# Shaping an antibody against a SUKH-3 immunity protein

An alanine-rich surface gives an antibody little to grip, since each alanine offers only a methyl group and its backbone. That was the problem at this site on a SUKH-3 immunity protein from Actinomycetes, where helical alanines lay among a few larger hydrophobic and charged residues. All structures and binding outcomes here were computed predictions, with nothing measured experimentally.

Target sequence: MDRYELRAALLAAGVSPDAFQLADAHEYQPVPPDFWFLRPGDGGWEIGPYERGRYRRWRWYATEAEATAALFHILAEHPAP

Starting antibody Fv: VH: QVQLQESGPGLVKPSETLSLTCTVSGFSIRSLVVHWVRQAPGKGLEWLGVIDHEEFAIYNTPFTSRLTISVDTSKNQFSLKLSSVTAADTAVYYCARMEYGSFTHWGQGTLVTVSS VL: EIVLTQSPDFQSVTPKEKVTITCRASQSIGDNLHWYQQKPDQSPKLLIKHASELVSGIPSRFSGSGSGTDFTLTINSLEAEDAATYYCQQLHGTLVTFGQGTKLEIK

Numbering is sequential along each chain, rather than by an antibody scheme. In the starting model, heavy-chain His35 hydrogen-bonded to the backbone of target Ala12, and the backbones of heavy-chain Tyr100 and Gly101 bonded to that of target Ala13. Heavy-chain Asp52 and Glu54 formed salt bridges with target Arg7, as did heavy-chain Arg30 with target Asp18. Each mutant was compared with the parent sequence, meaning the best design up to that point.

## 1. Heavy-chain R30K and D52K

With heavy-chain R30K in CDR-H1 and D52K in CDR-H2, predicted affinity fell sharply. Arg30 had paired with target Asp18 and rested against Pro17 and Tyr28, while Asp52 had paired with target Arg7. The mutant could not be placed reliably. Putting a positive charge opposite Arg7 was a plausible cause, although either mutation could have contributed.

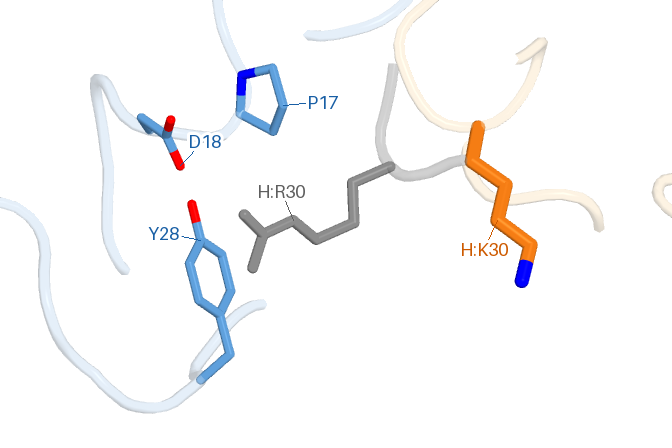
Heavy-chain R30K overlaid on the parent pose near target Pro17, Asp18 and Tyr28, with the old side chain gray, the new one orange and target residues blue. Throughout, dashed lines are the polar contacts of just the one model drawn; only those that persist from model to model count as bonds in the text.

## 2. Heavy-chain R30K and D52Q

Pairing heavy-chain R30K with D52Q also made the modelled interaction much weaker, leaving no dependable pose. Glutamine is neutral, so charge repulsion could not explain both results. The mutants shared the loss of the acid facing target Arg7 and of the arginine facing target Asp18, and either might have mattered.

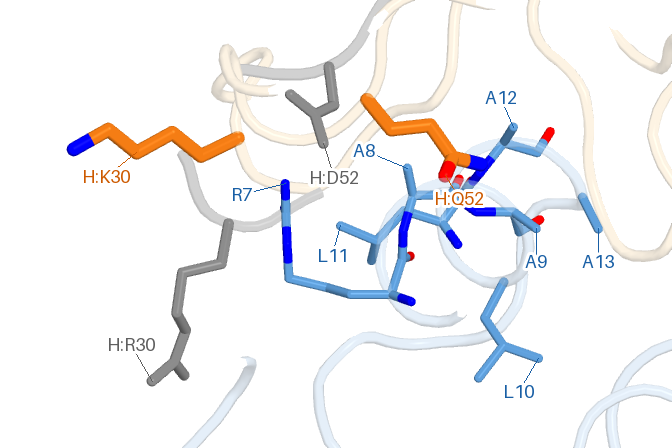
Heavy-chain D52Q and R30K overlaid on the parent pose, beside target Arg7 through Ala13.

## 3. Heavy-chain V33I and F56L

Predicted affinity was lower with heavy-chain V33I and F56L. Val33 in CDR-H1 had touched target Leu11, and Phe56 in CDR-H2 had covered target Ala8. Both replacements stayed hydrophobic, suggesting a problem of shape, but the mutant's placement was too uncertain to show where.

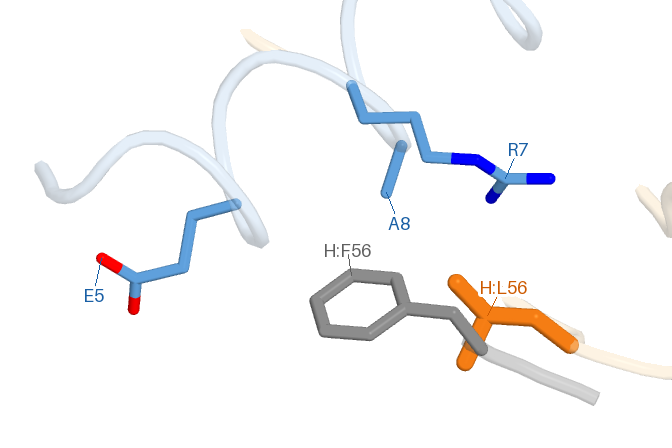
Heavy-chain F56L near target Glu5, Arg7 and Ala8.

## 4. Heavy-chain E99G

Heavy-chain E99G, in CDR-H3, weakened the modelled interaction. Glu99 had only grazed target Ala13 and Gly14, and no reliable complex emerged, so contacts did not explain the loss. Glycine may have loosened a loop whose next residues needed to hold their backbone against the target.

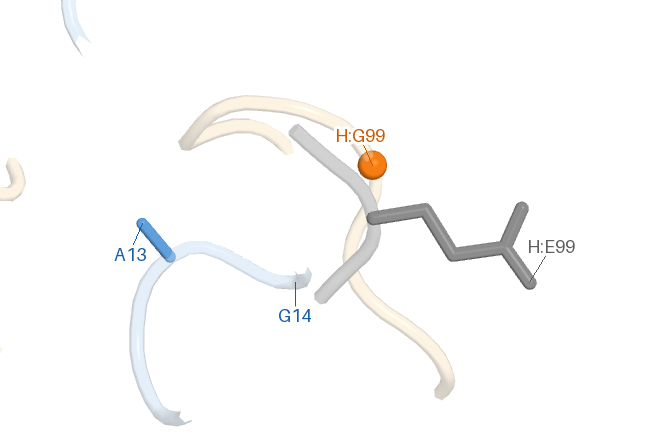
Heavy-chain E99G beside target Ala13 and Gly14.

## 5. Heavy-chain M98G

Heavy-chain M98G alone caused a large fall in predicted affinity. Met98 in CDR-H3 had lain against target Ala13, and without it the binding arrangement became uncertain. Removing the side chain probably uncovered the alanine's methyl group and may also have made the loop more flexible.

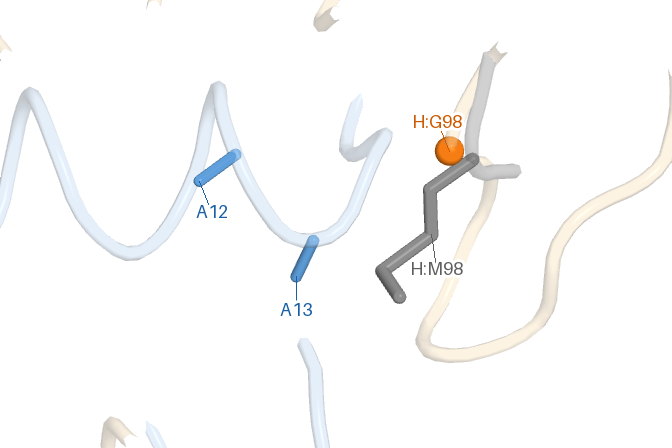
Heavy-chain M98G overlaid on the parent pose at target Ala12 and Ala13.

## 6. Heavy-chain S31L and light-chain D31R

Combining heavy-chain S31L with light-chain D31R lowered predicted affinity. Ser31 in CDR-H1 had just brushed target Pro17, while Asp31 in CDR-L1 had made no consistent target contact. One mutation added bulk and the other reversed a charge, but without a trustworthy pose the cause remained unclear.

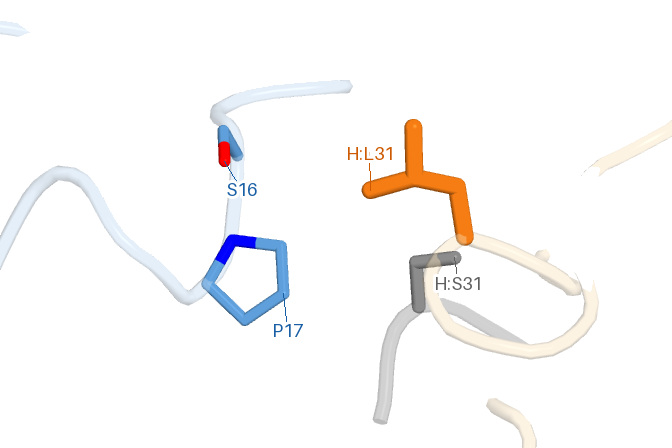
Heavy-chain S31L near target Ser16 and Pro17.

## 7. Heavy-chain E54Q and E55G

The modelled interaction got weaker with heavy-chain E54Q and E55G. Glu54 had formed a salt bridge with target Arg7, whereas Glu55 had no regular partner on the target. The new contacts could not be established, but stripping negative charge from CDR-H2 plausibly reduced its attraction to the arginine.

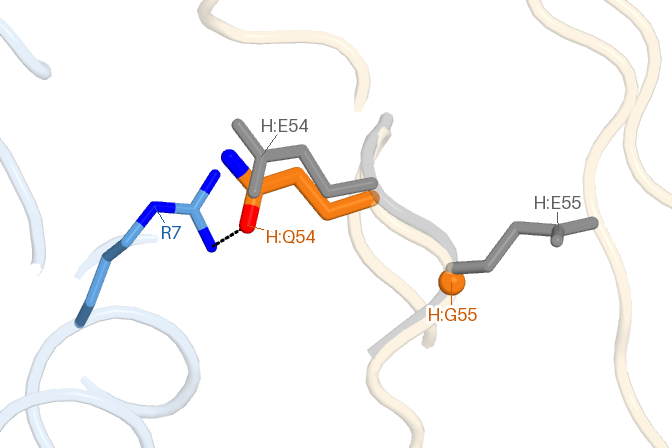
Heavy-chain E54Q and E55G with target Arg7.

## 8. Heavy-chain V50Y and light-chain T94L

Heavy-chain V50Y with light-chain T94L gave lower predicted affinity. Val50 in CDR-H2 had sat against target Ala12, and Thr94 in CDR-L3 had skimmed target Ala9. Larger side chains may have crowded this helix, although the mutant yielded no clear geometry to support that idea.

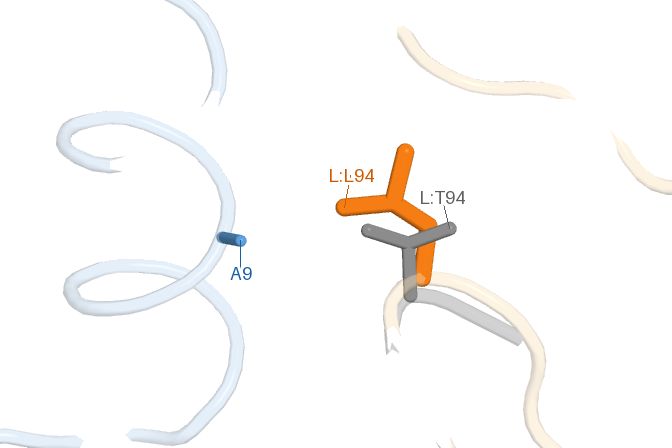
Light-chain T94L overlaid on the parent pose near target Ala9.

## 9. Heavy-chain G101L

Heavy-chain G101L left predicted affinity essentially unchanged. Leu101 in CDR-H3 kept the backbone hydrogen bond to target Ala13 and added packing against it, while light-chain Leu91 lost its contact with that alanine. Heavy-chain Asp52 also gained contact with target Leu11. There was apparently room for a side chain here, but the gains and loss may have cancelled. The starting design remained the parent sequence.

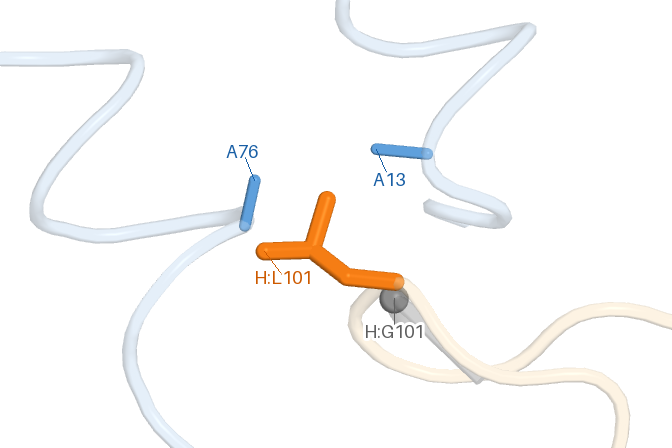
Heavy-chain G101L with target Ala13 and Ala76.

## 10. Heavy-chain H35I

Predicted affinity was far lower after heavy-chain H35I. His35 in CDR-H1 had both pressed against target Ala12 and hydrogen-bonded to its backbone. Isoleucine's side chain cannot make that bond, and the mutant had no convincing placement. A flat, polar ring seemed to suit this spot better than a branched hydrocarbon.

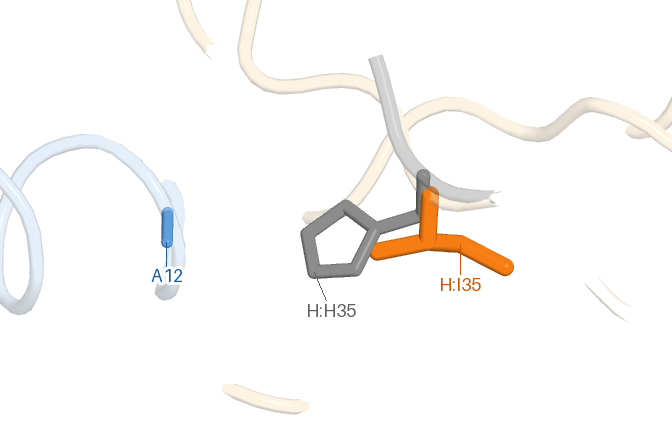
Heavy-chain H35I overlaid on the parent pose at target Ala12.

## 11. Heavy-chain Y100H and light-chain L95S

With heavy-chain Y100H and light-chain L95S, predicted affinity rose. His100 kept the backbone bond to target Ala13 but gave up the tyrosine's packing against target Val15 and Pro79. Light-chain position 95, in CDR-L3, made no lasting target contact before or after. Elsewhere, heavy-chain Asp52 met target Leu11 and light-chain Thr94 met target Ala12, suggesting that the interface had settled differently. Neither mutation could be credited alone, and both entered the parent sequence.

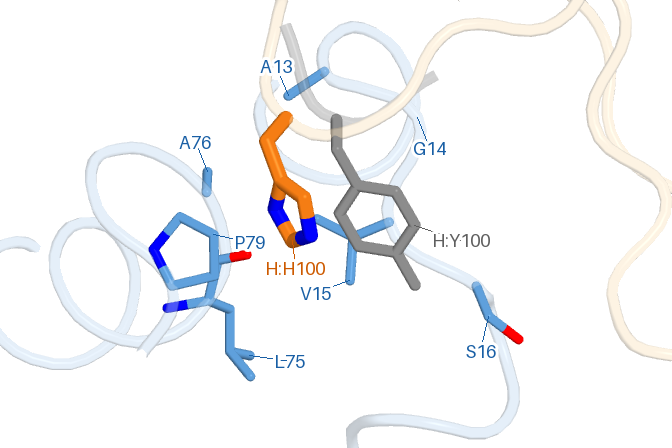
Heavy-chain Y100H among target Ala13, Val15, Leu75 and Pro79.

## 12. Heavy-chain G101M

Heavy-chain G101M strengthened the modelled interaction and was carried forward. Met101 preserved the backbone bond to target Ala13 and reached target Phe72, Ala76 and Glu77. Heavy-chain Val50 regained contact with target Ala12, and light-chain Asn32 gained a hydrogen bond to Glu77. The long, flexible side chain probably helped by covering this additional helical surface, which leucine had not reached in the earlier parent sequence.

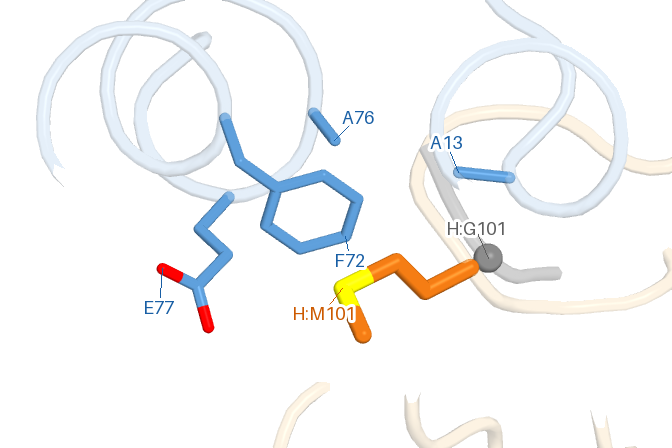
Heavy-chain G101M with target Ala13, Phe72, Ala76 and Glu77.

## 13. Heavy-chain M98G and M101G

Together, heavy-chain M98G and M101G made predicted affinity fall steeply. Met98 had covered target Ala13, and Met101 had covered target Phe72, Ala76 and Glu77. No reliable pose remained. The result agreed with the single mutants, in which methionine had outperformed glycine at each position.

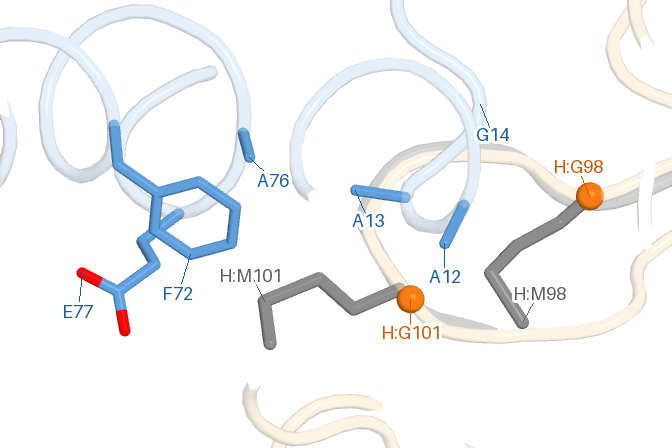
Heavy-chain M98G and M101G overlaid on the parent pose near target Ala13, Phe72, Ala76 and Glu77.

## 14. Heavy-chain E54D and I58L

The modelled interaction held about steady with heavy-chain E54D and I58L, both in CDR-H2. In this parent sequence Glu54 leaned on target Tyr28, whereas the shorter Asp54 scarcely reached Tyr28 or Arg7. Leu58 kept isoleucine's contact with target Ala8 and added Leu11, while heavy-chain Val50 lost target Ala12. These conservative mutations seemed to trade contacts evenly, and neither was retained.

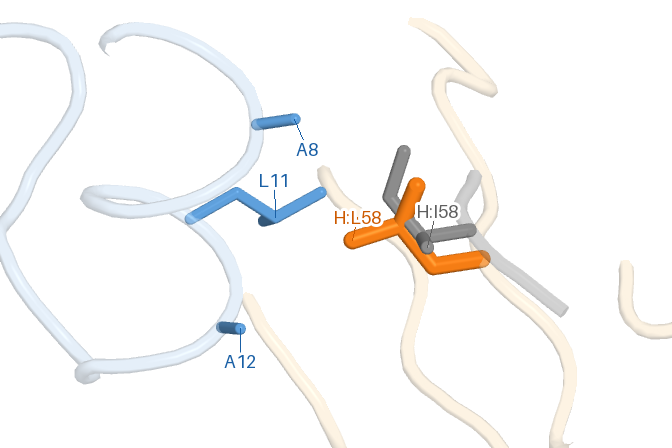
Heavy-chain I58L beside target Ala8, Leu11 and Ala12.

## 15. Heavy-chain F56Y and M101G

The mutant carrying heavy-chain F56Y and M101G had much lower predicted affinity. Tyr56 matched phenylalanine's contacts with target Arg7, Ala8 and Leu11. Gly101 kept its backbone bond but lost the packing against target Phe72, Ala76 and Glu77. Light-chain Asn32 also lost its bond to Glu77 and heavy-chain Val50 left target Ala12, though heavy-chain Val33 gained target Pro17. Losing methionine was the likelier cause, but a cost from tyrosine's hydroxyl could not be excluded.

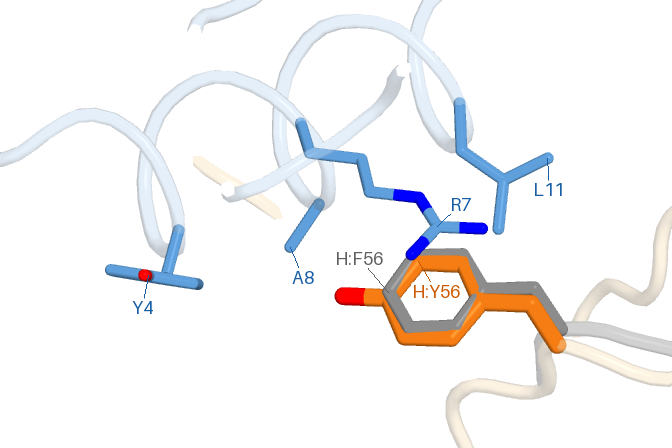
Heavy-chain F56Y with target Tyr4, Arg7, Ala8 and Leu11.

## 16. Heavy-chain R30F and F56L

Predicted affinity fell with heavy-chain R30F and F56L. Phe30 lost the salt bridge to target Asp18 and merely brushed Pro17. Leu56 only grazed target Arg7, where phenylalanine had covered Arg7, Ala8 and Leu11. Heavy-chain Ile58 and light-chain Leu91 also lost contact with target Ala8 and Ala12, respectively. A restored salt bridge from heavy-chain Glu54 to Arg7 apparently did not compensate.

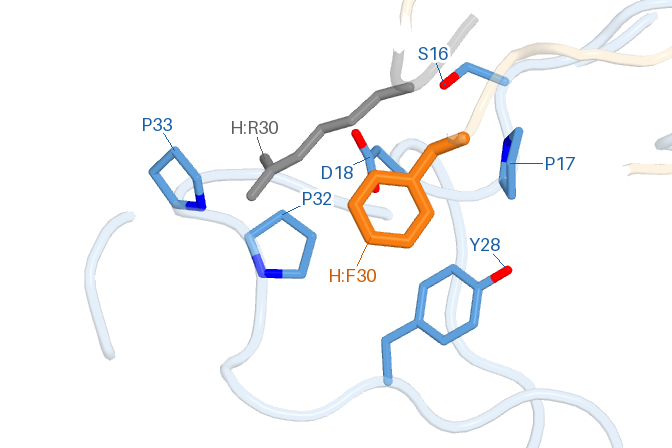
Heavy-chain R30F near target Pro17, Asp18 and Tyr28.

## 17. Heavy-chain F56D and light-chain L91I

Heavy-chain F56D with light-chain L91I gave higher predicted affinity, and both joined the parent sequence. Asp56 exchanged aromatic packing for a salt bridge to target Arg7, and heavy-chain Asp52 and Glu54 regained theirs. Ile91 in CDR-L3 kept contact with target Ala12 but not Ala13, and heavy-chain Ile58 lost target Ala8. Arginine's guanidinium group can engage several carboxylates, so the acidic cluster plausibly outweighed the lost packing, a return that leucine at position 56 could not offer. The light-chain mutation's contribution was not isolated.

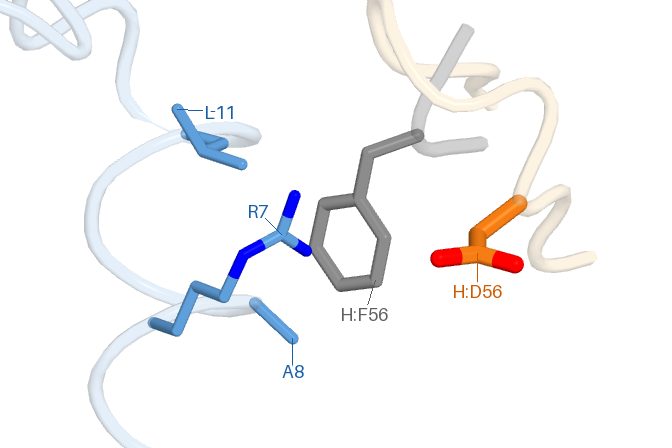
Heavy-chain F56D with target Arg7, Ala8 and Leu11.

## 18. Heavy-chain R30M and M101I

Heavy-chain R30M and M101I made the modelled interaction weaker. Met30 lost the salt bridge to target Asp18 and hardly reached Pro17. Ile101 retained the backbone bond to target Ala13 and the packing against Phe72, Ala76 and Glu77. This pointed toward the missing charge pair, although isoleucine might also have fitted less well.

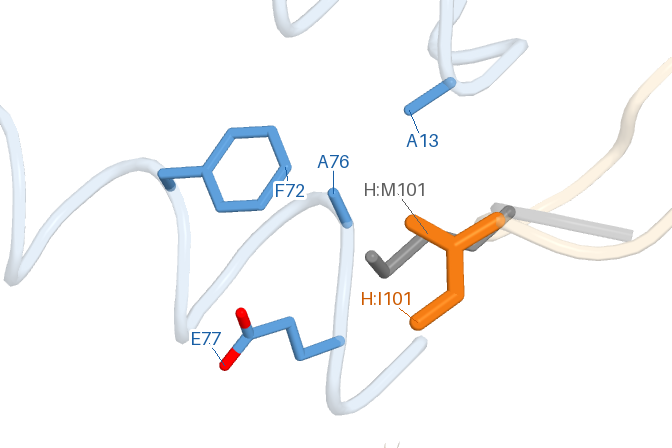
Heavy-chain M101I with target Ala13, Phe72, Ala76 and Glu77.

## The resulting design

Mutant 17 was the best overall, carrying heavy-chain F56D, Y100H and G101M with light-chain L91I and L95S. Its predicted affinity was far higher than that of the starting design, and its interface was modelled with moderate confidence.

Final sequence: VH: QVQLQESGPGLVKPSETLSLTCTVSGFSIRSLVVHWVRQAPGKGLEWLGVIDHEEDAIYNTPFTSRLTISVDTSKNQFSLKLSSVTAADTAVYYCARMEHMSFTHWGQGTLVTVSS VL: EIVLTQSPDFQSVTPKEKVTITCRASQSIGDNLHWYQQKPDQSPKLLIKHASELVSGIPSRFSGSGSGTDFTLTINSLEAEDAATYYCQQIHGTSVTFGQGTKLEIK

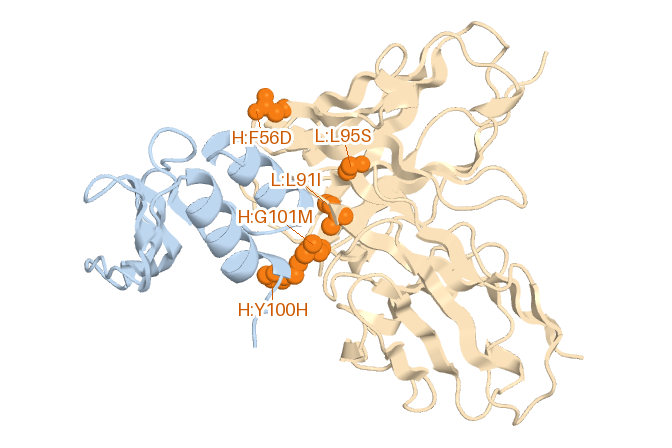
The whole final complex, with the target pale blue, the antibody pale orange and side chains that differ from the start as orange spheres.

## What this target wanted from a binder

At target Ala12 and Ala13, the predictions favored close packing combined with hydrogen bonds to the backbone. Heavy-chain His35 and Met98 had the clearest support, since a single mutation at either was very costly. The backbones of heavy-chain residues 100 and 101 completed this grip. Position 101 did best with a hydrophobic side chain that reached target Phe72, Ala76 and Glu77, as methionine did.

Around that core, the predictions favored complementary charges: acids at heavy-chain positions 52, 54 and 56 for target Arg7, and heavy-chain Arg30 for target Asp18. This evidence came from paired mutations and was less certain for any one residue. In the final model, heavy-chain His53 and Glu54 also hydrogen-bonded to target Tyr28, heavy-chain His100 to the backbone of target Leu75, and light-chain Asn32 to target Glu77.

The predictions argued against glycine at heavy-chain positions 98, 99 and 101, isoleucine in place of His35, and removal of the charges facing target Arg7 and Asp18. More tentatively, they disfavored extra bulk at heavy-chain position 50 together with light-chain position 94, where compact side chains already met the target's alanines.